# CDR3 replacements in a nanobody against a Flavobacteriales sorting domain protein

The target was the secretion system C-terminal sorting domain-containing protein from a Flavobacteriales bacterium, or possibly one domain of it.

Target sequence: MIIQPTMLNTSSAIEIQIQENSGTMVIKYNPQTDRTIYDLCDLNGRVIQTGPIHQEETVLDISSLSARKYVMLIVDGDRVISQRVTLAA

Starting nanobody, numbered sequentially rather than by an antibody scheme: QVQLQESGGGLVQAGGSLRLSCATSTHISSFYGVAWFRQAPGKEREFVAVLWLDDGSTDYANSVKNRFTISRDNAKNTVYLQMNSLKPEDTAVYYCAALWIVLRSVRERYYANWGQGTQVTVSS

The two are predicted to dock like this:
Amino acid sequence: MIIQPTMLNTSSAIEIQIQENSGTMVIKYNPQTDRTIYDLCDLNGRVIQTGPIHQEETVLDISSLSARKYVMLIVDGDRVISQRVTLAA
Amino acid sequence: QVQLQESGGGLVQAGGSLRLSCATSTHISSFYGVAWFRQAPGKEREFVAVLWLDDGSTDYANSVKNRFTISRDNAKNTVYLQMNSLKPEDTAVYYCAALWIVLRSVRERYYANWGQGTQVTVSS
């Protein structure tokens, strides 16, 4: 299943794919700086997972995450991009 | 692009007051939040106050609560920080910053637009 972006807060393209069978999430984002990170947050802004983005595809283990809504944030220098992510039950 | 410009800094005696202004190049309602941060020499930049534009609510750092008030004037596209009962510990460069993402956060890395800063010096 591919979850399409539901909302973009900036002009940058980001794509998030959920791989249900493997419990992984793939972030498709081409970093413009060497200090780019992702923050996967709950809806209250608490950071659940964070990590670097070094290349166009970043793979996250989400097998331990609850079926609920999250916000994915990409921080790439001065650029901040957000997208809602829903993990289905 | 969107620009923020602070003004109103200066030298003031302890116990005094200053009002900082943050003029924005776009309508304030375009942002989800507008916040003030400050950085004293040799210290990390720290959160001071935020105005949430969806409902007009505010949050403050404990160190400034009840002394500082954040407000806005939509007609002037300006956010203010009224600083009362100033202490030498309030001496810092004060920055305004804008949050676009729909997530209430005071983490500075989520603020995409920043002003140049304005110096506030509180002498005893």

All structures and outcomes described here were computed predictions, and none was tested by experiment.

## Binder residues facing the target's Asp39 and Val47

The first mutant carried Y110R in the binder's CDR3 loop, and was predicted to be very harmful relative to the starting design. Tyr110 had formed a hydrogen bond with the target's Asp39 and lain against its Asp39, Leu73 and Val75. With arginine, the nanobody could not be placed reliably. Although arginine can pair with aspartate, its flexible, charged side chain was probably a poor substitute for a ring on this partly nonpolar surface.

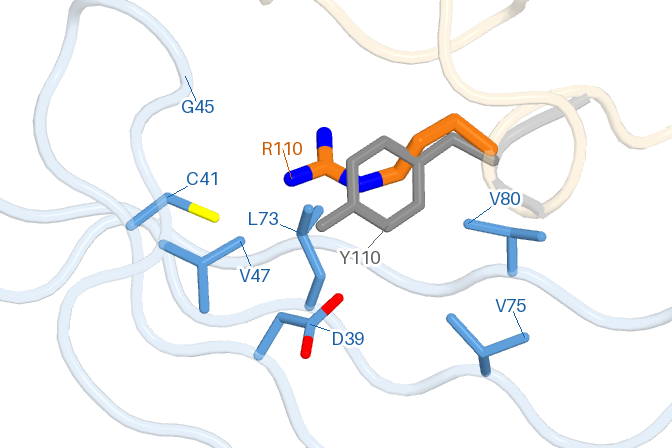
Y110R overlaid on the earlier pose, with the old side chain in gray, the new one in orange and target residues, including Asp39, Leu73 and Val75, in blue. Each close-up shows one of several predicted models, with close polar atoms joined by dashes; the description keeps to bonds found in a majority of the models.

R104L and R107K, made together, were predicted to diminish binding sharply. The binder's Arg104 had only grazed the target's Asn44, while Arg107 had rested on the target's Val47. No dependable pose emerged for the mutant, and the loss could not be assigned to either replacement.

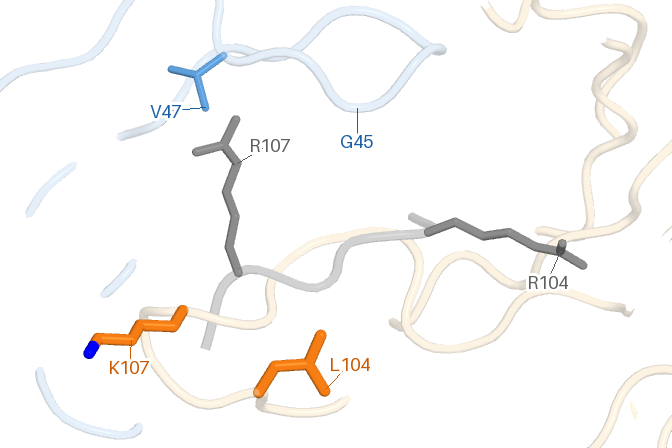
R104L and R107K, shown with the target's Gly45 and Val47.

## The target's Leu73–Val80 patch and Val47 loop

For I101Y, the predicted effect was negative. The binder's Ile101 had sat on a strand surface formed by the target's Leu73, Val80 and Ser82. Tyrosine left the binding mode uncertain, perhaps because its large ring did not fit the available space.

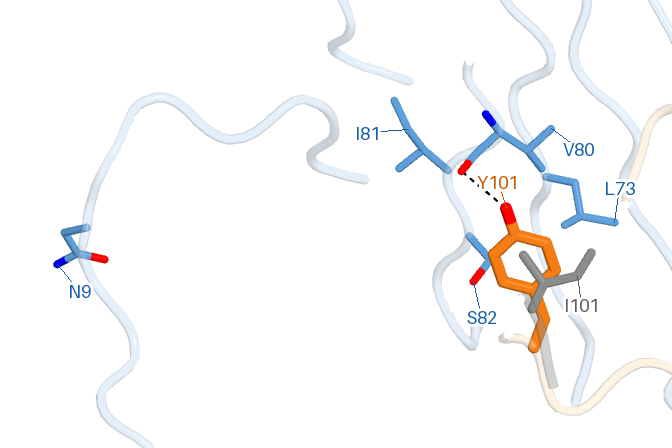
I101Y beside the target's Leu73, Val80, Ile81 and Ser82.

The I101L mutant was far inferior to the starting design by the score. Isoleucine's contacts with the target's Leu73, Val80 and Ser82 gave way to an unresolved pose. Leucine is the same size as isoleucine but branches one carbon farther from the backbone, so shape appeared to matter as well as hydrophobicity.

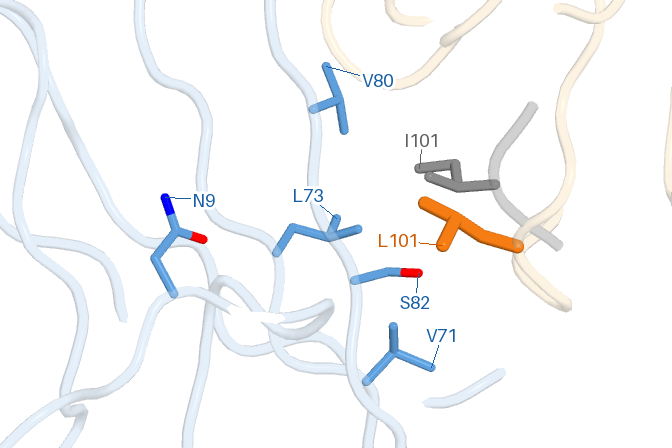
I101L with the target's Val71, Leu73, Val80 and Ser82.

R107H was predicted to be very harmful. Arg107 had leaned on the target's Val47, whereas the histidine mutant had no trustworthy placement. A short, polar ring may have been unable to supply the nonpolar contact offered by the aliphatic stem of arginine.

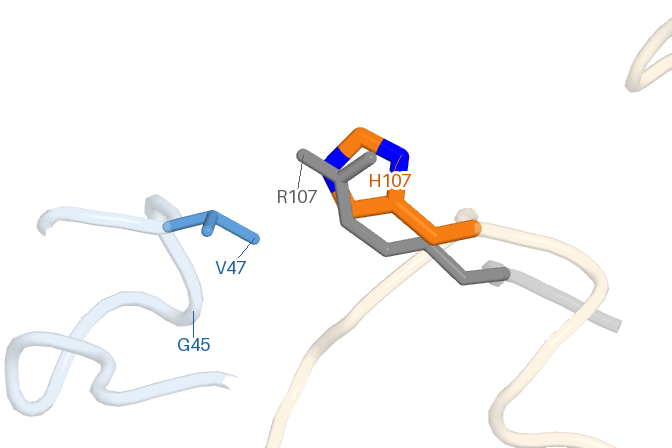
R107H near the target's Gly45 and Val47.

I101V was predicted to boost binding, and this mutant became the running best. Val101 met the same target residues as isoleucine had, Leu73, Val80 and Ser82, but the nanobody shifted its pose. Valine keeps the branch at the β-carbon and is one carbon smaller. Taken with the tyrosine and leucine mutants, this suggested a site suited to a compact, β-branched side chain.

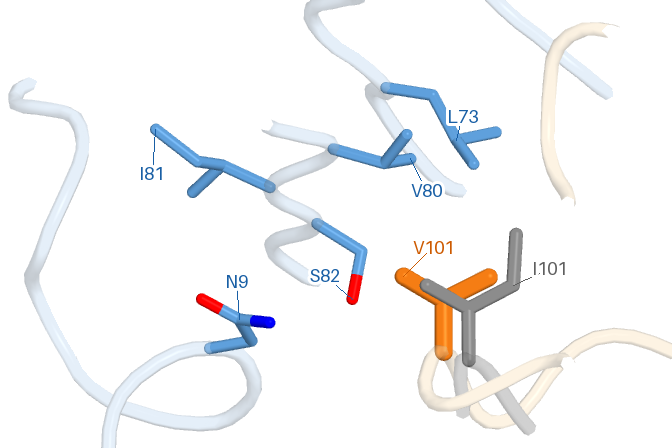
I101V with the target's Leu73, Val80, Ile81 and Ser82.

## Around the target's Asp39 and Gly45

On the new running best, R109L had a strongly negative predicted effect. The binder's Arg109 had made a salt bridge with the target's Asp39 and lain against its Ile37. Leucine offers nonpolar surface but no charge, and the loss of the ion pair may explain why no convincing complex was obtained.

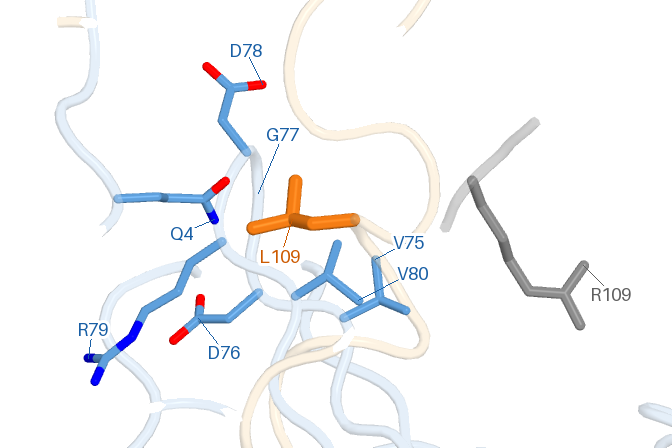
R109L superimposed on the earlier pose, with target residues including Val75, Asp78 and Val80.

The mutant combining S105T and Y110H was superior by the score, and both replacements were carried forward. Ser105 had lacked a steady contact, while Thr105 brushed the target's Gly45. His110 kept tyrosine's hydrogen bond to the target's Asp39 and its contact with Leu73, but no longer packed against Asp39 or Val75. Elsewhere, Val101 gained a contact with the target's Ile81. The smaller ring may have let the loop settle more favorably, although this mutant did not separate the two replacements.

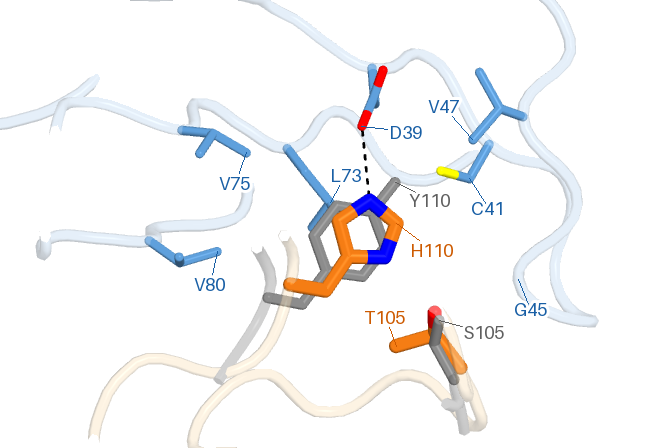
S105T and Y110H, with target residues including Asp39, Gly45, Leu73 and Val75.

Together, L103I and R104H were predicted to diminish binding greatly. Like leucine, Ile103 lay against the target's Cys41, Leu43, Gly45, Val71 and Leu73. Like arginine, His104 only skimmed the target's Asn44 and Gly45. The contacts therefore did not explain the loss, and either replacement could have caused it.

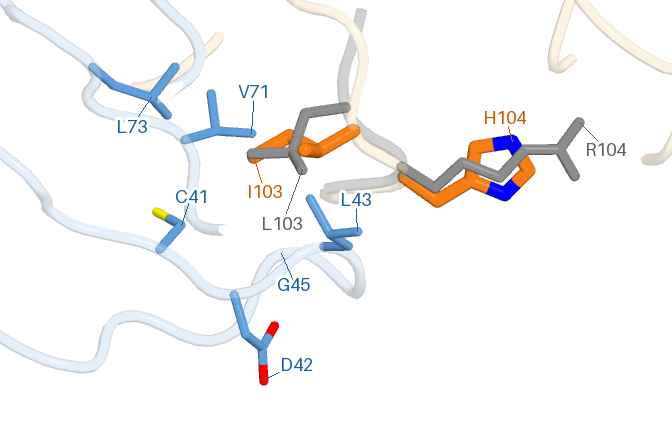
L103I and R104H, shown with the target's Cys41, Leu43, Gly45, Val71 and Leu73.

R109G left the design far inferior to the running best by the score. The salt bridge to the target's Asp39 and the contact with its Ile37 disappeared, and Gly109 made only faint contact with the target's Val75 and Val80. Since leucine had also fared badly here, the long, positively charged side chain seemed to be the important feature.

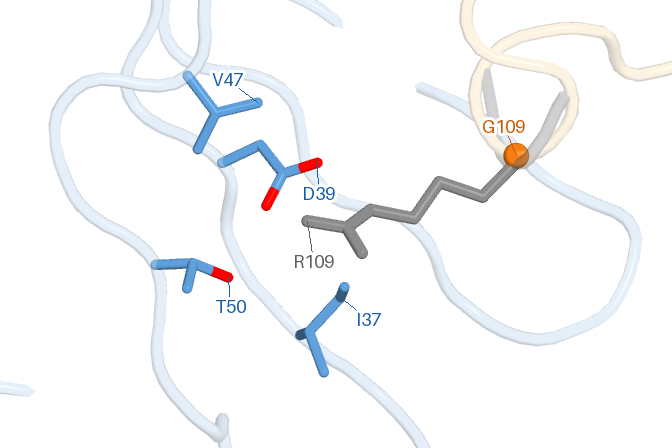
R109G with the target's Ile37, Asp39, Val47 and Thr50.

## The margins of the interface

R107I was predicted to be helpful and joined the running best. Ile107 rested on the target's Val47, just as arginine had. This contact was probably hydrophobic in character, so that an aliphatic side chain could make it without a charge, an interpretation that also fitted the poor result with histidine. The lysine mutant offered no clean comparison, because it had also carried R104L.

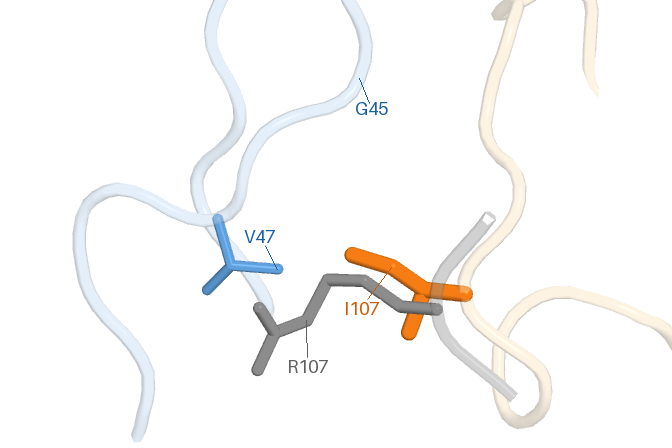
R107I beside the target's Gly45 and Val47.

With A112S, the predicted effect was neutral, and the running best kept alanine. Both Ala112 and Ser112 made only glancing contact with the target's Asp78 and Val80. The added hydroxyl apparently had little to gain or disturb at this peripheral position.

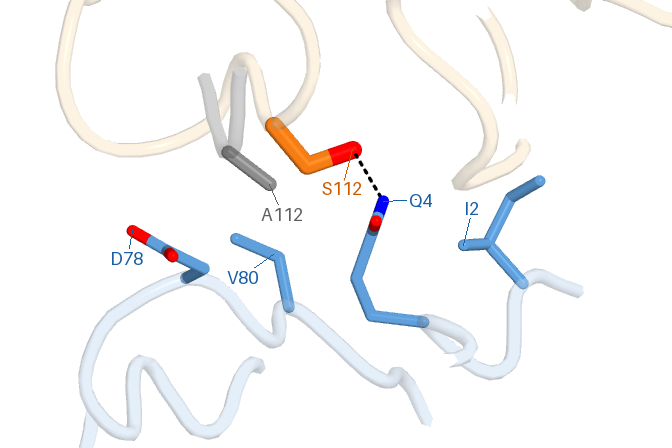
A112S with the target's Ile2, Gln4, Asp78 and Val80.

V102P was predicted to be harmless, but it brought no clear gain and was not retained. The binder's Val102 had no persistent partner on the target. Pro102 lightly touched the target's Ser82, and the pose moved. In this background the loop seemed able to accommodate the restricted backbone of proline.

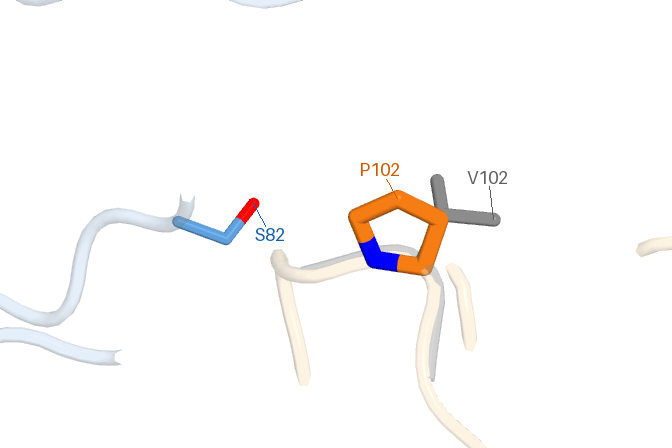
V102P near the target's Ser82.

## The target's nonpolar strands and the adjoining Gly45 loop

V101L was predicted to be very harmful. Val101 had contacted the target's Leu73, Val80, Ile81 and Ser82, of which Leu101 retained only Leu73 and Val80. The larger side chain thus reached less of the strand. Leucine had now fared poorly in two backgrounds, strengthening the inference that this site favored compact β-branching.

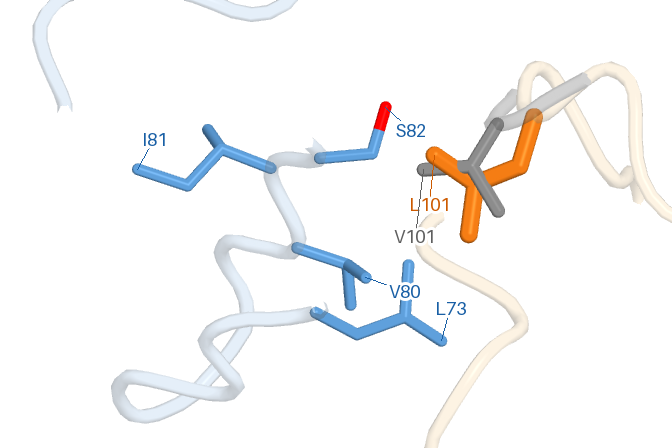
V101L with the target's Leu73, Val80, Ile81 and Ser82.

A large negative effect was predicted for T105D. Asp105 grazed the target's Gly45 as threonine had, but the pose shifted, and the binder's Val101 lost contact with the target's Val80 and Ile81. A negative charge may have been unwelcome near a target surface that already carried Asp39 and Asp42. Whatever the cause, a replacement at a marginal contact had altered packing elsewhere in the loop.

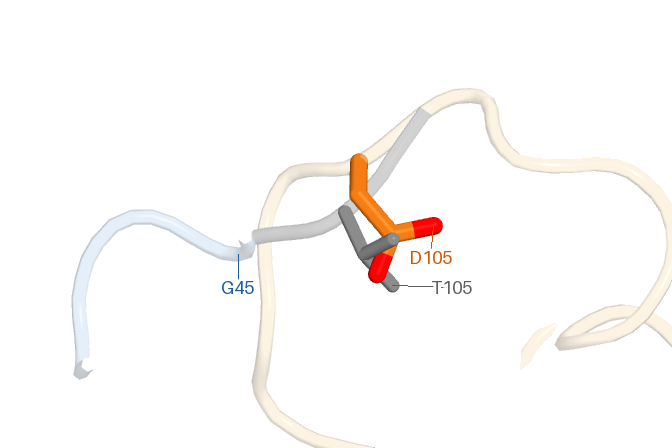
T105D beside the target's Gly45.

Pairing V102P with the reversion H110Y gave a mutant that was far inferior by the score. Pro102 again brushed the target's Ser82. Tyr110 kept the hydrogen bond to the target's Asp39 and the contact with Leu73, and regained packing against Asp39 and Val75, while the binder's Arg109 also reached Val75. However, Val101 lost the target's Ile81, and Leu103 lost the target's Val71 and Leu73. Because V102P alone had been neutral, tyrosine was the likelier cause, either by itself or in combination with proline. Its larger ring may have gained contacts at the expense of its neighbors.

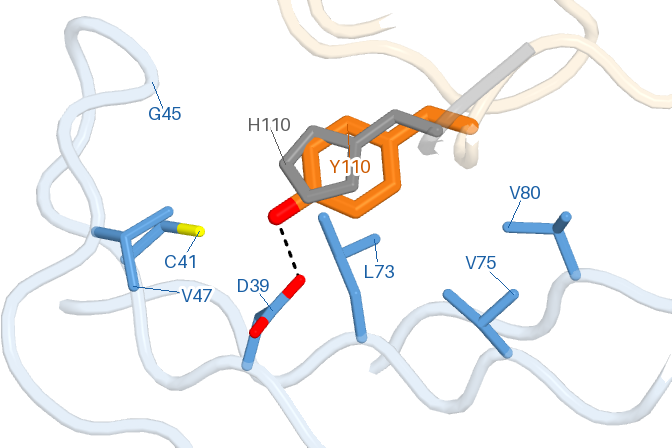
H110Y with target residues including Asp39, Leu73 and Val75.

L103F and H110F were jointly predicted to diminish binding severely. Leu103 had nestled among the target's Cys41, Leu43, Gly45, Val71 and Leu73, and His110 had hydrogen-bonded to the target's Asp39 while touching Leu73. The mutant could not be positioned with confidence. Phenylalanine may have been too bulky at 103, and it could not form the side-chain hydrogen bond at 110, but these possibilities were not separated.

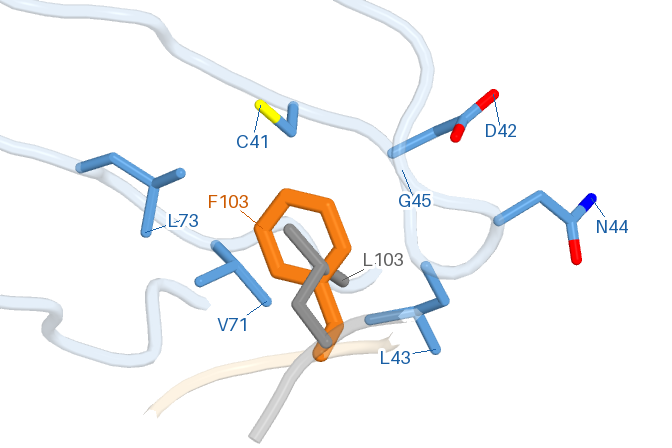
L103F overlaid on the earlier pose, with target residues including Cys41, Leu43, Val71 and Leu73.

The predicted effect of R104T was strongly negative. Arg104 had made only slight contact with the target's Asn44 and Gly45, yet threonine left no reliable pose. Such light contacts did not account for the result. Arginine may have supported the loop's conformation or complemented the target's acidic residues from a distance, and either role would fit the poor showing of the double mutants that removed it.

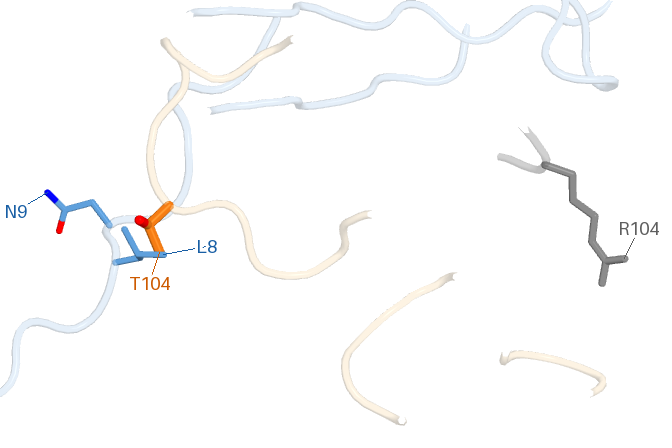
R104T superimposed on the earlier pose, with the target's Leu8 and Asn9.

## The interface as a whole

The best design overall carried I101V, S105T, R107I and Y110H. It was far superior to the starting nanobody by the score, and its interface was predicted with confidence.

Final sequence: QVQLQESGGGLVQAGGSLRLSCATSTHISSFYGVAWFRQAPGKEREFVAVLWLDDGSTDYANSVKNRFTISRDNAKNTVYLQMNSLKPEDTAVYYCAALWVVLRTVIERHYANWGQGTQVTVSS

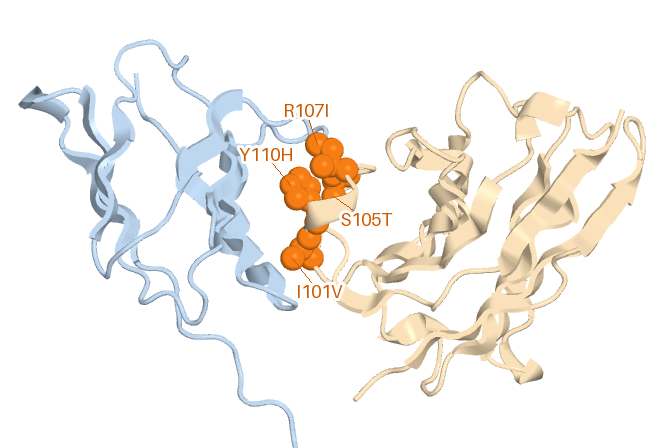
The whole final complex, with the target in pale blue, the binder in pale orange and the side chains that differ from the start as orange spheres.

Binder positions 101, 103, 107, 109 and 110, all in CDR3, carried the modelled interface. For the nonpolar contacts, the predictions favored aliphatic side chains of particular shapes: a small, β-branched valine at 101 against the target's Leu73 and Val80 to Ser82, and isoleucine at 107 against its Val47. Leucine at 103 spanned the target's Cys41 to Gly45 segment and its Val71 and Leu73. Both alternatives there fared badly, although each was tried only alongside another replacement.

Around the target's Asp39, the predictions favored arginine at 109 for the salt bridge and a modest, hydrogen-bonding ring at 110, where histidine appeared preferable to tyrosine on the evidence of double mutants. They also favored keeping Arg104 despite its faint contacts, and a small, uncharged residue such as threonine at 105. Proline at 102 and serine at 112 were each tolerated alone, without benefit.

The replacements to avoid, by these predictions, were leucine or tyrosine at 101, aspartate at 105, histidine at 107 and arginine at 110, together with removal of the arginine at 104 or 109.